# Shaping a minibinder for an Akkermansia DUF1320 protein

A lone tryptophan sits among the helices and loops of this binding site on a DUF1320 domain-containing protein from Akkermansia. The structures and binding effects below were computed, and none was measured in a lab.

Target sequence: MSAFPAWSTITTDEADRLLGLNTAERDALVTAGEQRSLGYQDVMMEVVNDVCMTIRGALANNLALRQSLQNSGPYDIPQSMRSLAWPLIIRQLYLRYQINLTETRQKAAESADAMLALYARGDMLPESVDGSAPADPAYMMPRYTRRPWFNPMRSTYR

Starting 65-residue minibinder: MSPEELERFLQALLQFLQRLDGLLRDELKQQKSPEDRKPIQRQIRSVQRDIWGVQDAIEEVRRQS

The predicted pose of the binder on its target:
């Protein structure tokens, strides 16, 4: 059993909920989609998938990950790297569609770049692809299946 | 991966998530309307869940060491 869940793609619903776009930013993507005969979600996922490919390209510099890259889909990334993806996607949306890149969003993207560089140099290894086994949530995996996804007592609103 | 390497990975991931949480909370302070605040609040909740997951994973690695 690998130490983490299998690599997976970012889903449309996941991106729609977690990119943190406001109404004006979403309207910009609606407009961009109309000009290209694409729906809003298609425009968004184009960028999401391109960033996932960029992440995979950086991981390709690490020979220890070569088999995992060969045994996964073109947009699959390690589950543990999803939080790095969101700031990178936001920066790419700024570059393509002028989604606002505030100072905090830029700093988040820089932090994600620094993390990605550690993986690319081999200073860190993400989980290998596990093509057959469910996650071991209590032992070798982050807690994503054994803890509440929703925590009113530890919310940042406090 | 050795337990020491796994813990080092998890600690680096935790540091990144904690920085992201701080940055998102800074961004939230600059937003006034509910439609601008709610997407950031969703991101913060997701990051907090990930922080708990990584903290639990670190504890499990230490328990098994």
């Amino acid at each position: 059993m690998s130490a983490f869940p299998a690599w997976s793609t970012i889903t449309t619903d996941e991106a729609d909920r977690l990119l943190g776009l406001n109404t004006a930013e979403r309207d910009a993507l609606v407009t961009a989609g109309e000009q290209r005969s694409l729906g809003y979600q298609d425009v968004m996922m184009e960028v999401v998938n391109d960033v996932c490919m960029t992440i995979r390209g950086a991981l390709a510099n690490n020979l220890a990950l070569r088999q995992s890259l060969q045994n996964s889909g073109p947009y699959d990334i390690p589950q543990s790297m999803r939080s790095l993806a969101w700031p990178l996607i936001i920066r790419q949306l700024y570059l393509r569609y002028q989604i606002n890149l505030t100072e905090t969003r830029q700093k988040a993207a820089e932090s994600a770049d620094a993390m990605l560089a550690l993986y690319a140099r081999g200073d860190m290894l993400p989980e290998s692809v596990d093509g057959s086994a469910p996650a071991d949530p209590a032992y070798m995996m982050p807690r994503y299946t054994r803890r509440p996804w929703f925590n009113p007592m530890r919310s940042t609103y406090r | 991966m050795s337990p020491e390497e796994l813990e080092r990975f998890l600690q680096a991931l935790l540091q990144f998530l904690q920085r992201l949480d701080g940055l998102l909370r800074d961004e939230l302070k600059q937003q006034k309307s509910p439609e601008d605040r709610k997407p950031i609040q969703r991101q913060i909740r997701s990051v907090q869940r990930d922080i708990w997951g990584v903290q639990d994973a670190i504890e499990e690695v230490r328990r098994q060491s």

The binder's first helix laid F16 against target S83, L84, S111, A112 and M115, while its second ran past target residues 17 to 20. Each variant changed the baseline, meaning the best binder so far.

Variant 1. M1Q+R25H+E27R+E35F replaced M1, which touched target L125, and E27, which hydrogen-bonded to target T102 and T104, plus two largely free residues. Expected affinity fell sharply. No reliable pose emerged, though losing the threonine bonds may have contributed.

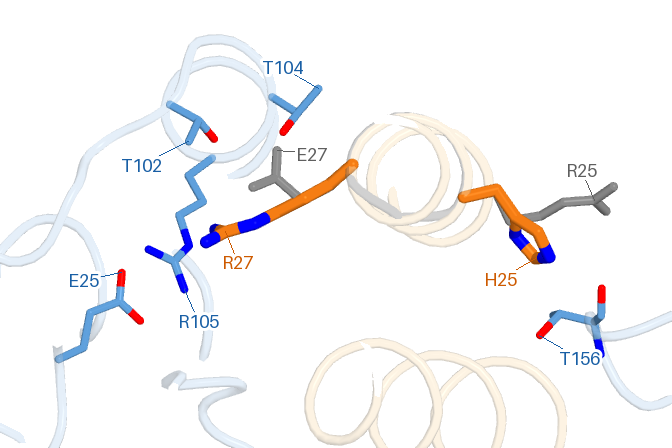
E27R and R25H overlaid on the earlier pose near target T102 and T104, with old side chains gray, new ones orange and target residues blue. Each close-up shows one of several predicted models, with close polar atoms joined by dashes; the text follows the consensus of the predictions, so the two can differ.

Variant 2. P39F changed a second-helix proline resting on target G20. It was expected to reduce affinity greatly. The binder could not be placed confidently, perhaps because a large ring did not fit against that loop.

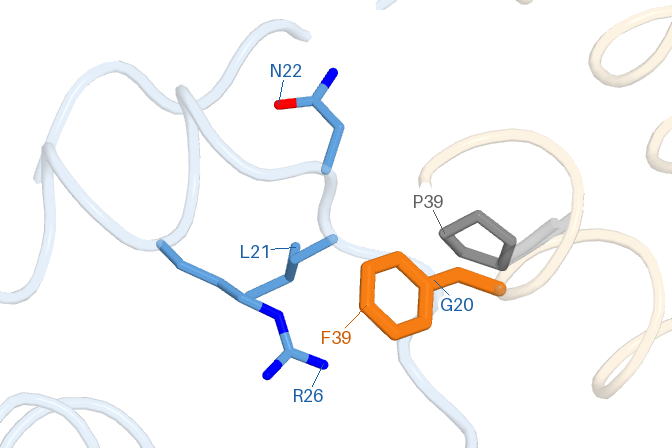
P39F beside target G20, L21 and N22.

Variant 3. F9D put an acid in place of a first-helix ring touching target Y119 and M124. This was expected to enhance affinity and became the baseline. D9 kept the M124 contact, and a shifted pose brought binder M1 to target Y139 and binder D50 to target W149. The local contacts alone did not explain the gain.

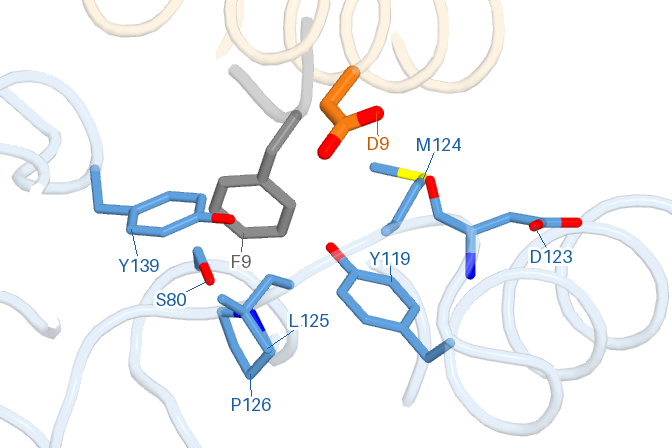
F9D near target Y119, M124 and L125.

Variant 4. E5R+L20F+D26E changed three first-helix residues: E5 had no steady partner, L20 grazed target S83, P87 and A108, and D26 grazed target T104. Expected affinity rose, and all three were kept. R5 hydrogen-bonded to the target backbone at G122 and D123, F20 settled against target W86, P87 and A108, and E26 met target T104. Arginine suits backbone carbonyls and phenylalanine suits a neighboring tryptophan, so either may have helped.

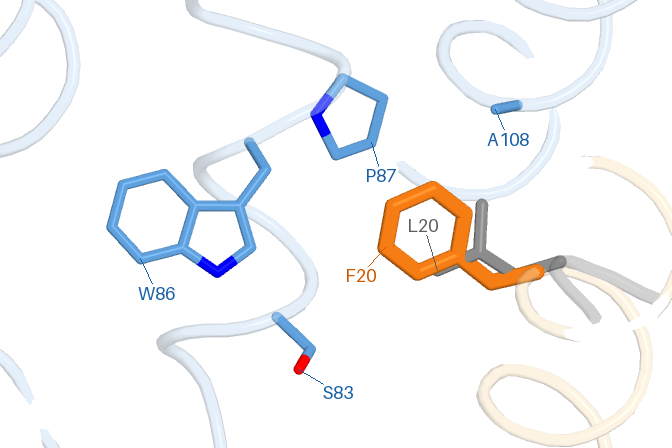
L20F beside target W86, P87 and A108.

Variant 5. R8Y+L10I+L13M+P39R altered the unengaged L10 along with R8, L13 and P39, which contacted the target's D123 backbone, M115 and G20, respectively. A large reduction in affinity was expected. With no dependable pose, crowding at position 39 was just one possible cause.

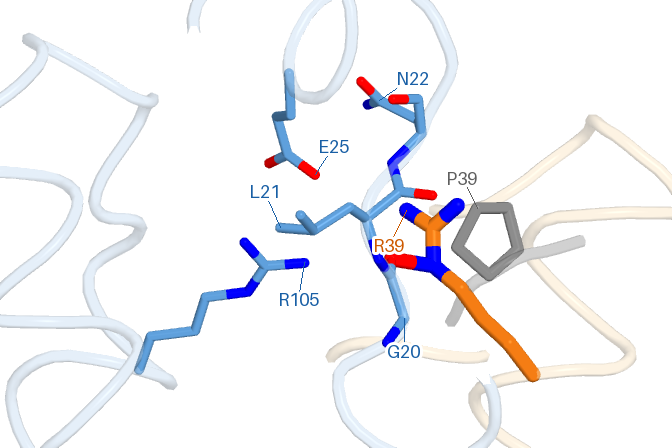
P39R near target G20, L21 and N22.

Variant 6. R5W+Q43L+D56M replaced the free D56 and two residues bonded to the target backbone, R5 at G122 and D123, and Q43 at L18 and L19. The set was expected to reduce affinity severely. W5 lay against target P134 and L43 against target L18 and W86, suggesting that greasy contacts were poor substitutes for those hydrogen bonds.

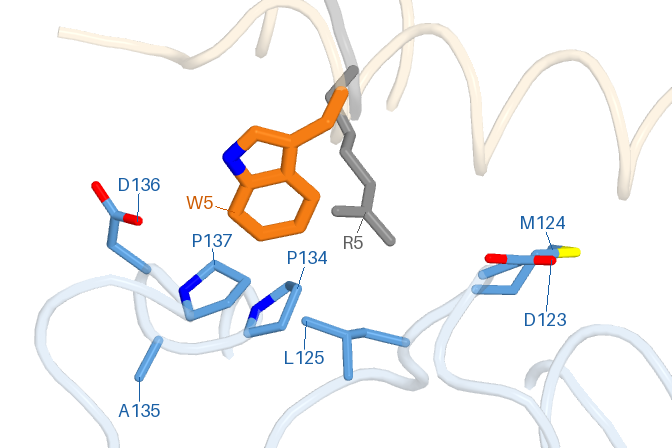
R5W near target D123 and P134.

Variant 7. In M1S+L23Y+K29R+D50E, the outgoing M1 touched target L125 and P134, L23 touched target T104, K107 and A108, K29 was free, and D50 bonded to target S83. Expected affinity hardly moved, so the baseline stayed. Y23 kept two partners, E50 kept the bond and S1 had no steady contact, hinting that the methionine was dispensable.

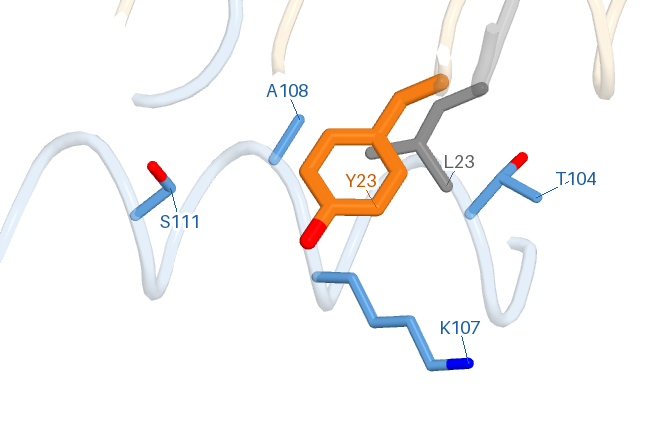
L23Y beside target K107 and A108.

Variant 8. L10M+D36I+R42W+Q43Y mainly changed the second helix, where D36 touched target N22, and R42 and Q43 bonded to the target backbone from R17 to L19. This was expected to reduce affinity steeply. No trustworthy pose resulted, but bulky rings may have disrupted the backbone bonds.

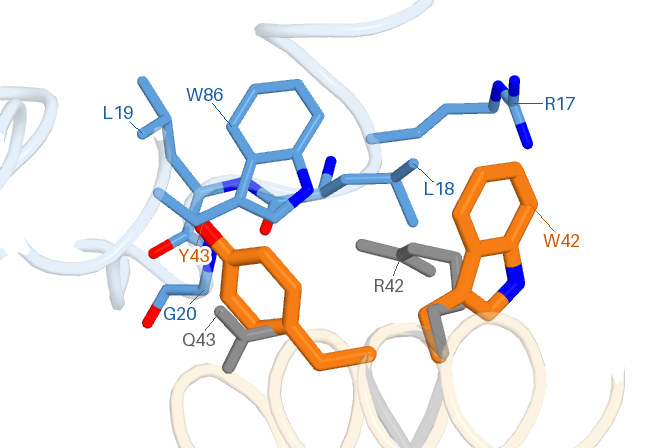
Q43Y and R42W overlaid on the earlier pose near target R17, L18 and L19.

Variant 9. R8I+L13V+F20V+E27H changed first-helix residues whose target partners included D123, M115, W86 and T102, respectively. Expected affinity dropped a long way. The binder's placement was uncertain, although smaller hydrophobic side chains and lost hydrogen bonds were plausible causes.

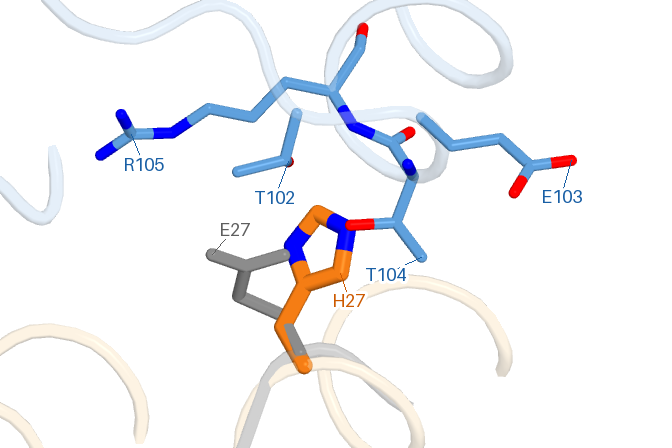
E27H overlaid on the earlier pose near target T102 and T104.

Variant 10. P39A again replaced the proline on target G20. Affinity was expected to stay about the same, and the change was not kept. A39 preserved that contact, while binder I40 joined it and binder D36 bonded to target T23. A small side chain apparently fitted where phenylalanine had not.

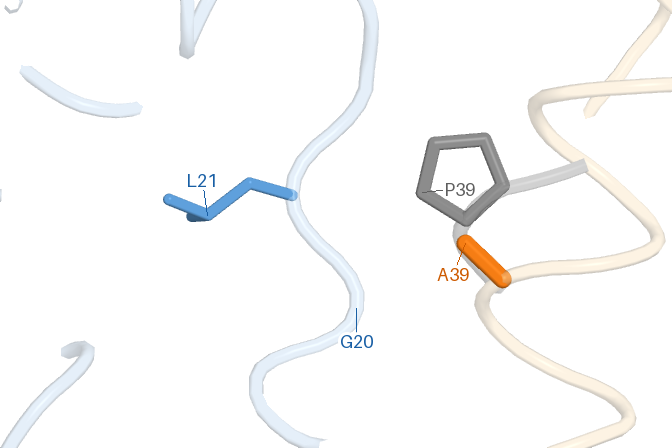
P39A beside target G20 and L21.

Variant 11. R5N+E26Q+P39T+D56W changed the backbone-bonding R5, E26 on target T104, P39 on target G20 and the free D56. The combination was expected to reduce affinity. Q26 and T39 kept their partners and W56 reached target P148, but N5 lost the bonds to target G122 and D123, a likely cost.

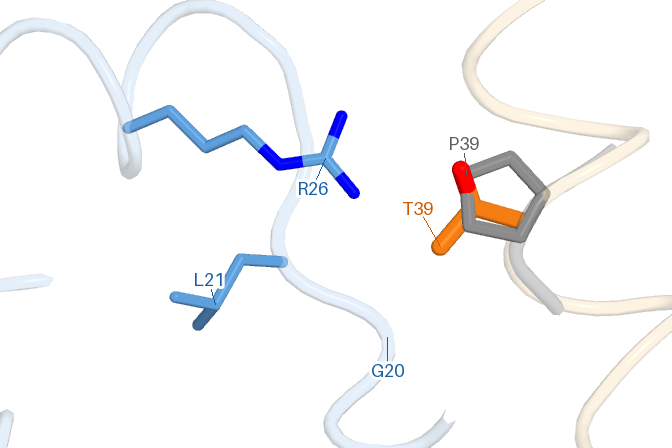
P39T near target G20 and L21, with the old binder overlaid on the new pose.

Variant 12. R5M+F16R+P39F+G53H replaced the free G53, the backbone-bonding R5, P39 on target G20, and F16 among target L84, A112 and M115. Much lower affinity was expected, and no convincing pose formed. P39F had been damaging alone, and a charge in the hydrophobic patch may have added to the harm.

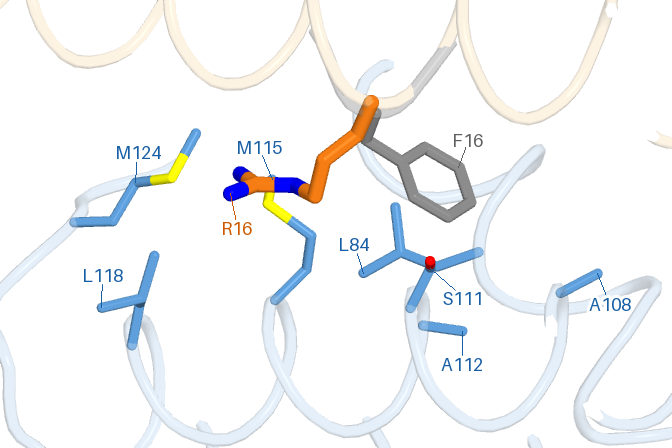
F16R overlaid on the earlier pose near target L84, A112 and M115.

Variant 13. S2P+L6R+L17N+P39A changed the free S2, two leucines that skimmed target P134 and S83, and P39 on target G20. Together they were expected to enhance affinity, and all four entered the baseline. R6 lay against target P134, N17 bonded to target S83 as binder D50 let go, and binder L10 and A57 reached target F4. Asparagine plausibly suited the serine hydroxyl, but no single change could be credited.

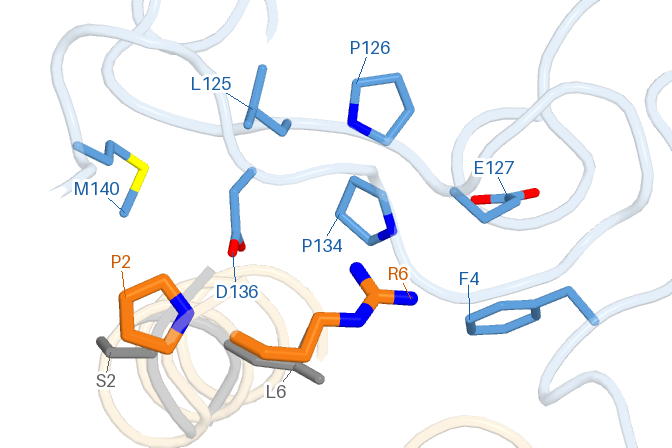
L6R and S2P near target F4, L125 and P134.

Variant 14. R5E+R6L+D9F changed R5 on the target's G122 and D123 backbone, R6 on target P134, and D9, which by now touched target M124 and bonded to the backbone of target L125. Expected affinity plunged. L6 met target Y139 and F9 regained target Y119, while E5 had no steady partner. The lost backbone bonds probably mattered.

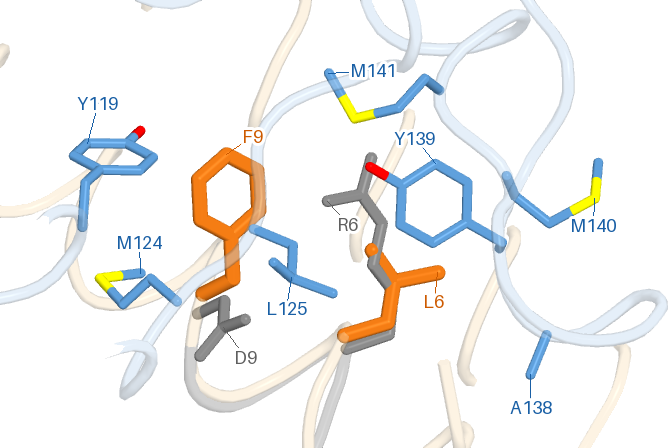
D9F and R6L near target Y119, M124 and Y139, with the old binder overlaid on the new pose.

Variant 15. L23V+E27A+E35D shortened L23 on target T104, K107 and A108, E27 on target T102 and T104, and E35, which brushed target T23. This was expected to reduce affinity greatly. V23 reached only T104 and the other two held no steady contact, suggesting that side chains here needed their length.

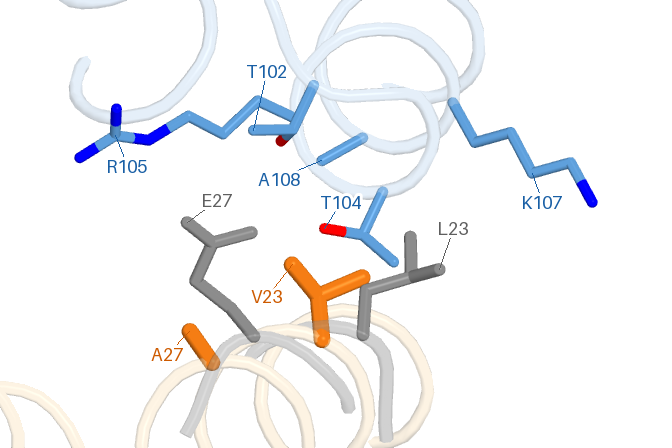
L23V and E27A near target T102, T104 and A108.

Variant 16. P2S+R6E+D9F+L23F replaced the free P2, R6 on target P134, D9 on target M124 and L125, and L23 on target T104, K107 and A108. A steep loss of affinity was expected. F9 touched target Y119, M124 and L125 without the backbone bond, E6 only grazed target D136, and F23 lost T104. Setting one acid near another may also have hurt.

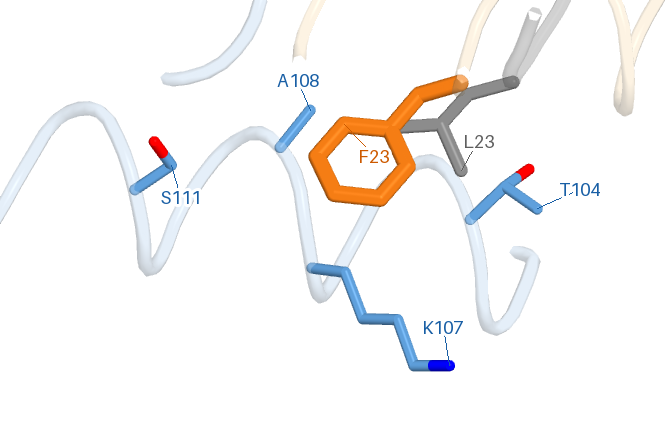
L23F beside target T104, K107 and A108.

Variant 17. E26Q neutralized a residue that now only brushed target T104. Expected affinity was essentially unchanged, and the baseline stood. Q26 sat more firmly against T104, and the charge seemed to matter little.

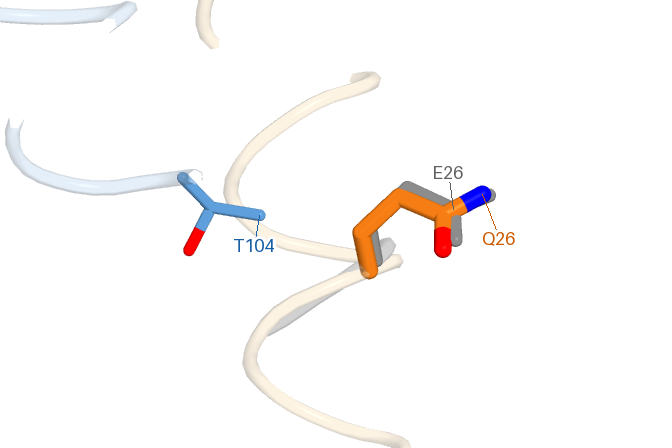
E26Q beside target T104.

Variant 18. D9I+N17Y+R42W replaced residues hydrogen-bonded to target L125, S83 and R17, respectively. It was expected to reduce affinity heavily. In a shifted pose, I9 touched target L118, D123 and M124, Y17 met target M141, and W42 met target R158. New salt bridges elsewhere apparently did not offset the lost bonds.

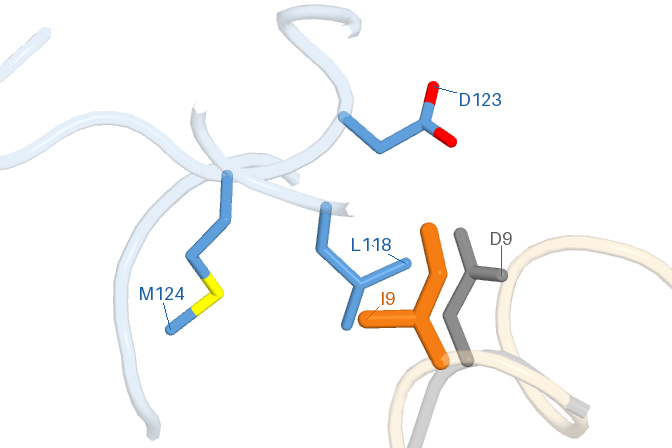
D9I near target L118, D123 and M124, with the old binder overlaid on the new pose.

The best design was variant 13, carrying S2P+E5R+L6R+F9D+L17N+L20F+D26E+P39A. Its interface was confidently modelled, and its expected affinity was far above that of the starting binder.

Final sequence: MPPERRERDLQALLQFNQRFDGLLREELKQQKSPEDRKAIQRQIRSVQRDIWGVQDAIEEVRRQS

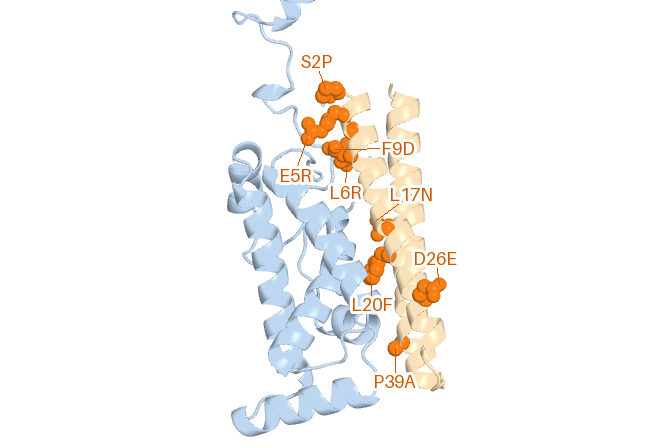
The final complex, with the target pale blue, the binder pale orange and side chains that differ from the start as orange spheres.

For this target, the predictions favored a hydrophobic stripe on the binder's first helix: L13 and F16 around target M115, F20 against target W86 and P87, and L23 on target K107 and A108. Polar residues completed that face. Binder R5, R8 and D9 bonded to the target backbone between G122 and L125, N17 to target S83, and E27 to target T102 and T104. On the second helix, the predictions favored a small residue, proline or alanine, at position 39 against target G20, with R42 and Q43 bonding to the nearby backbone.

They argued against bulk at binder position 39, hydrophobic residues at 9, shrinking or charging the stripe, and trading hydrogen bonds for greasy contacts. The lessons at positions 9 and 39 had support from single changes, while the rest were inferred from combinations.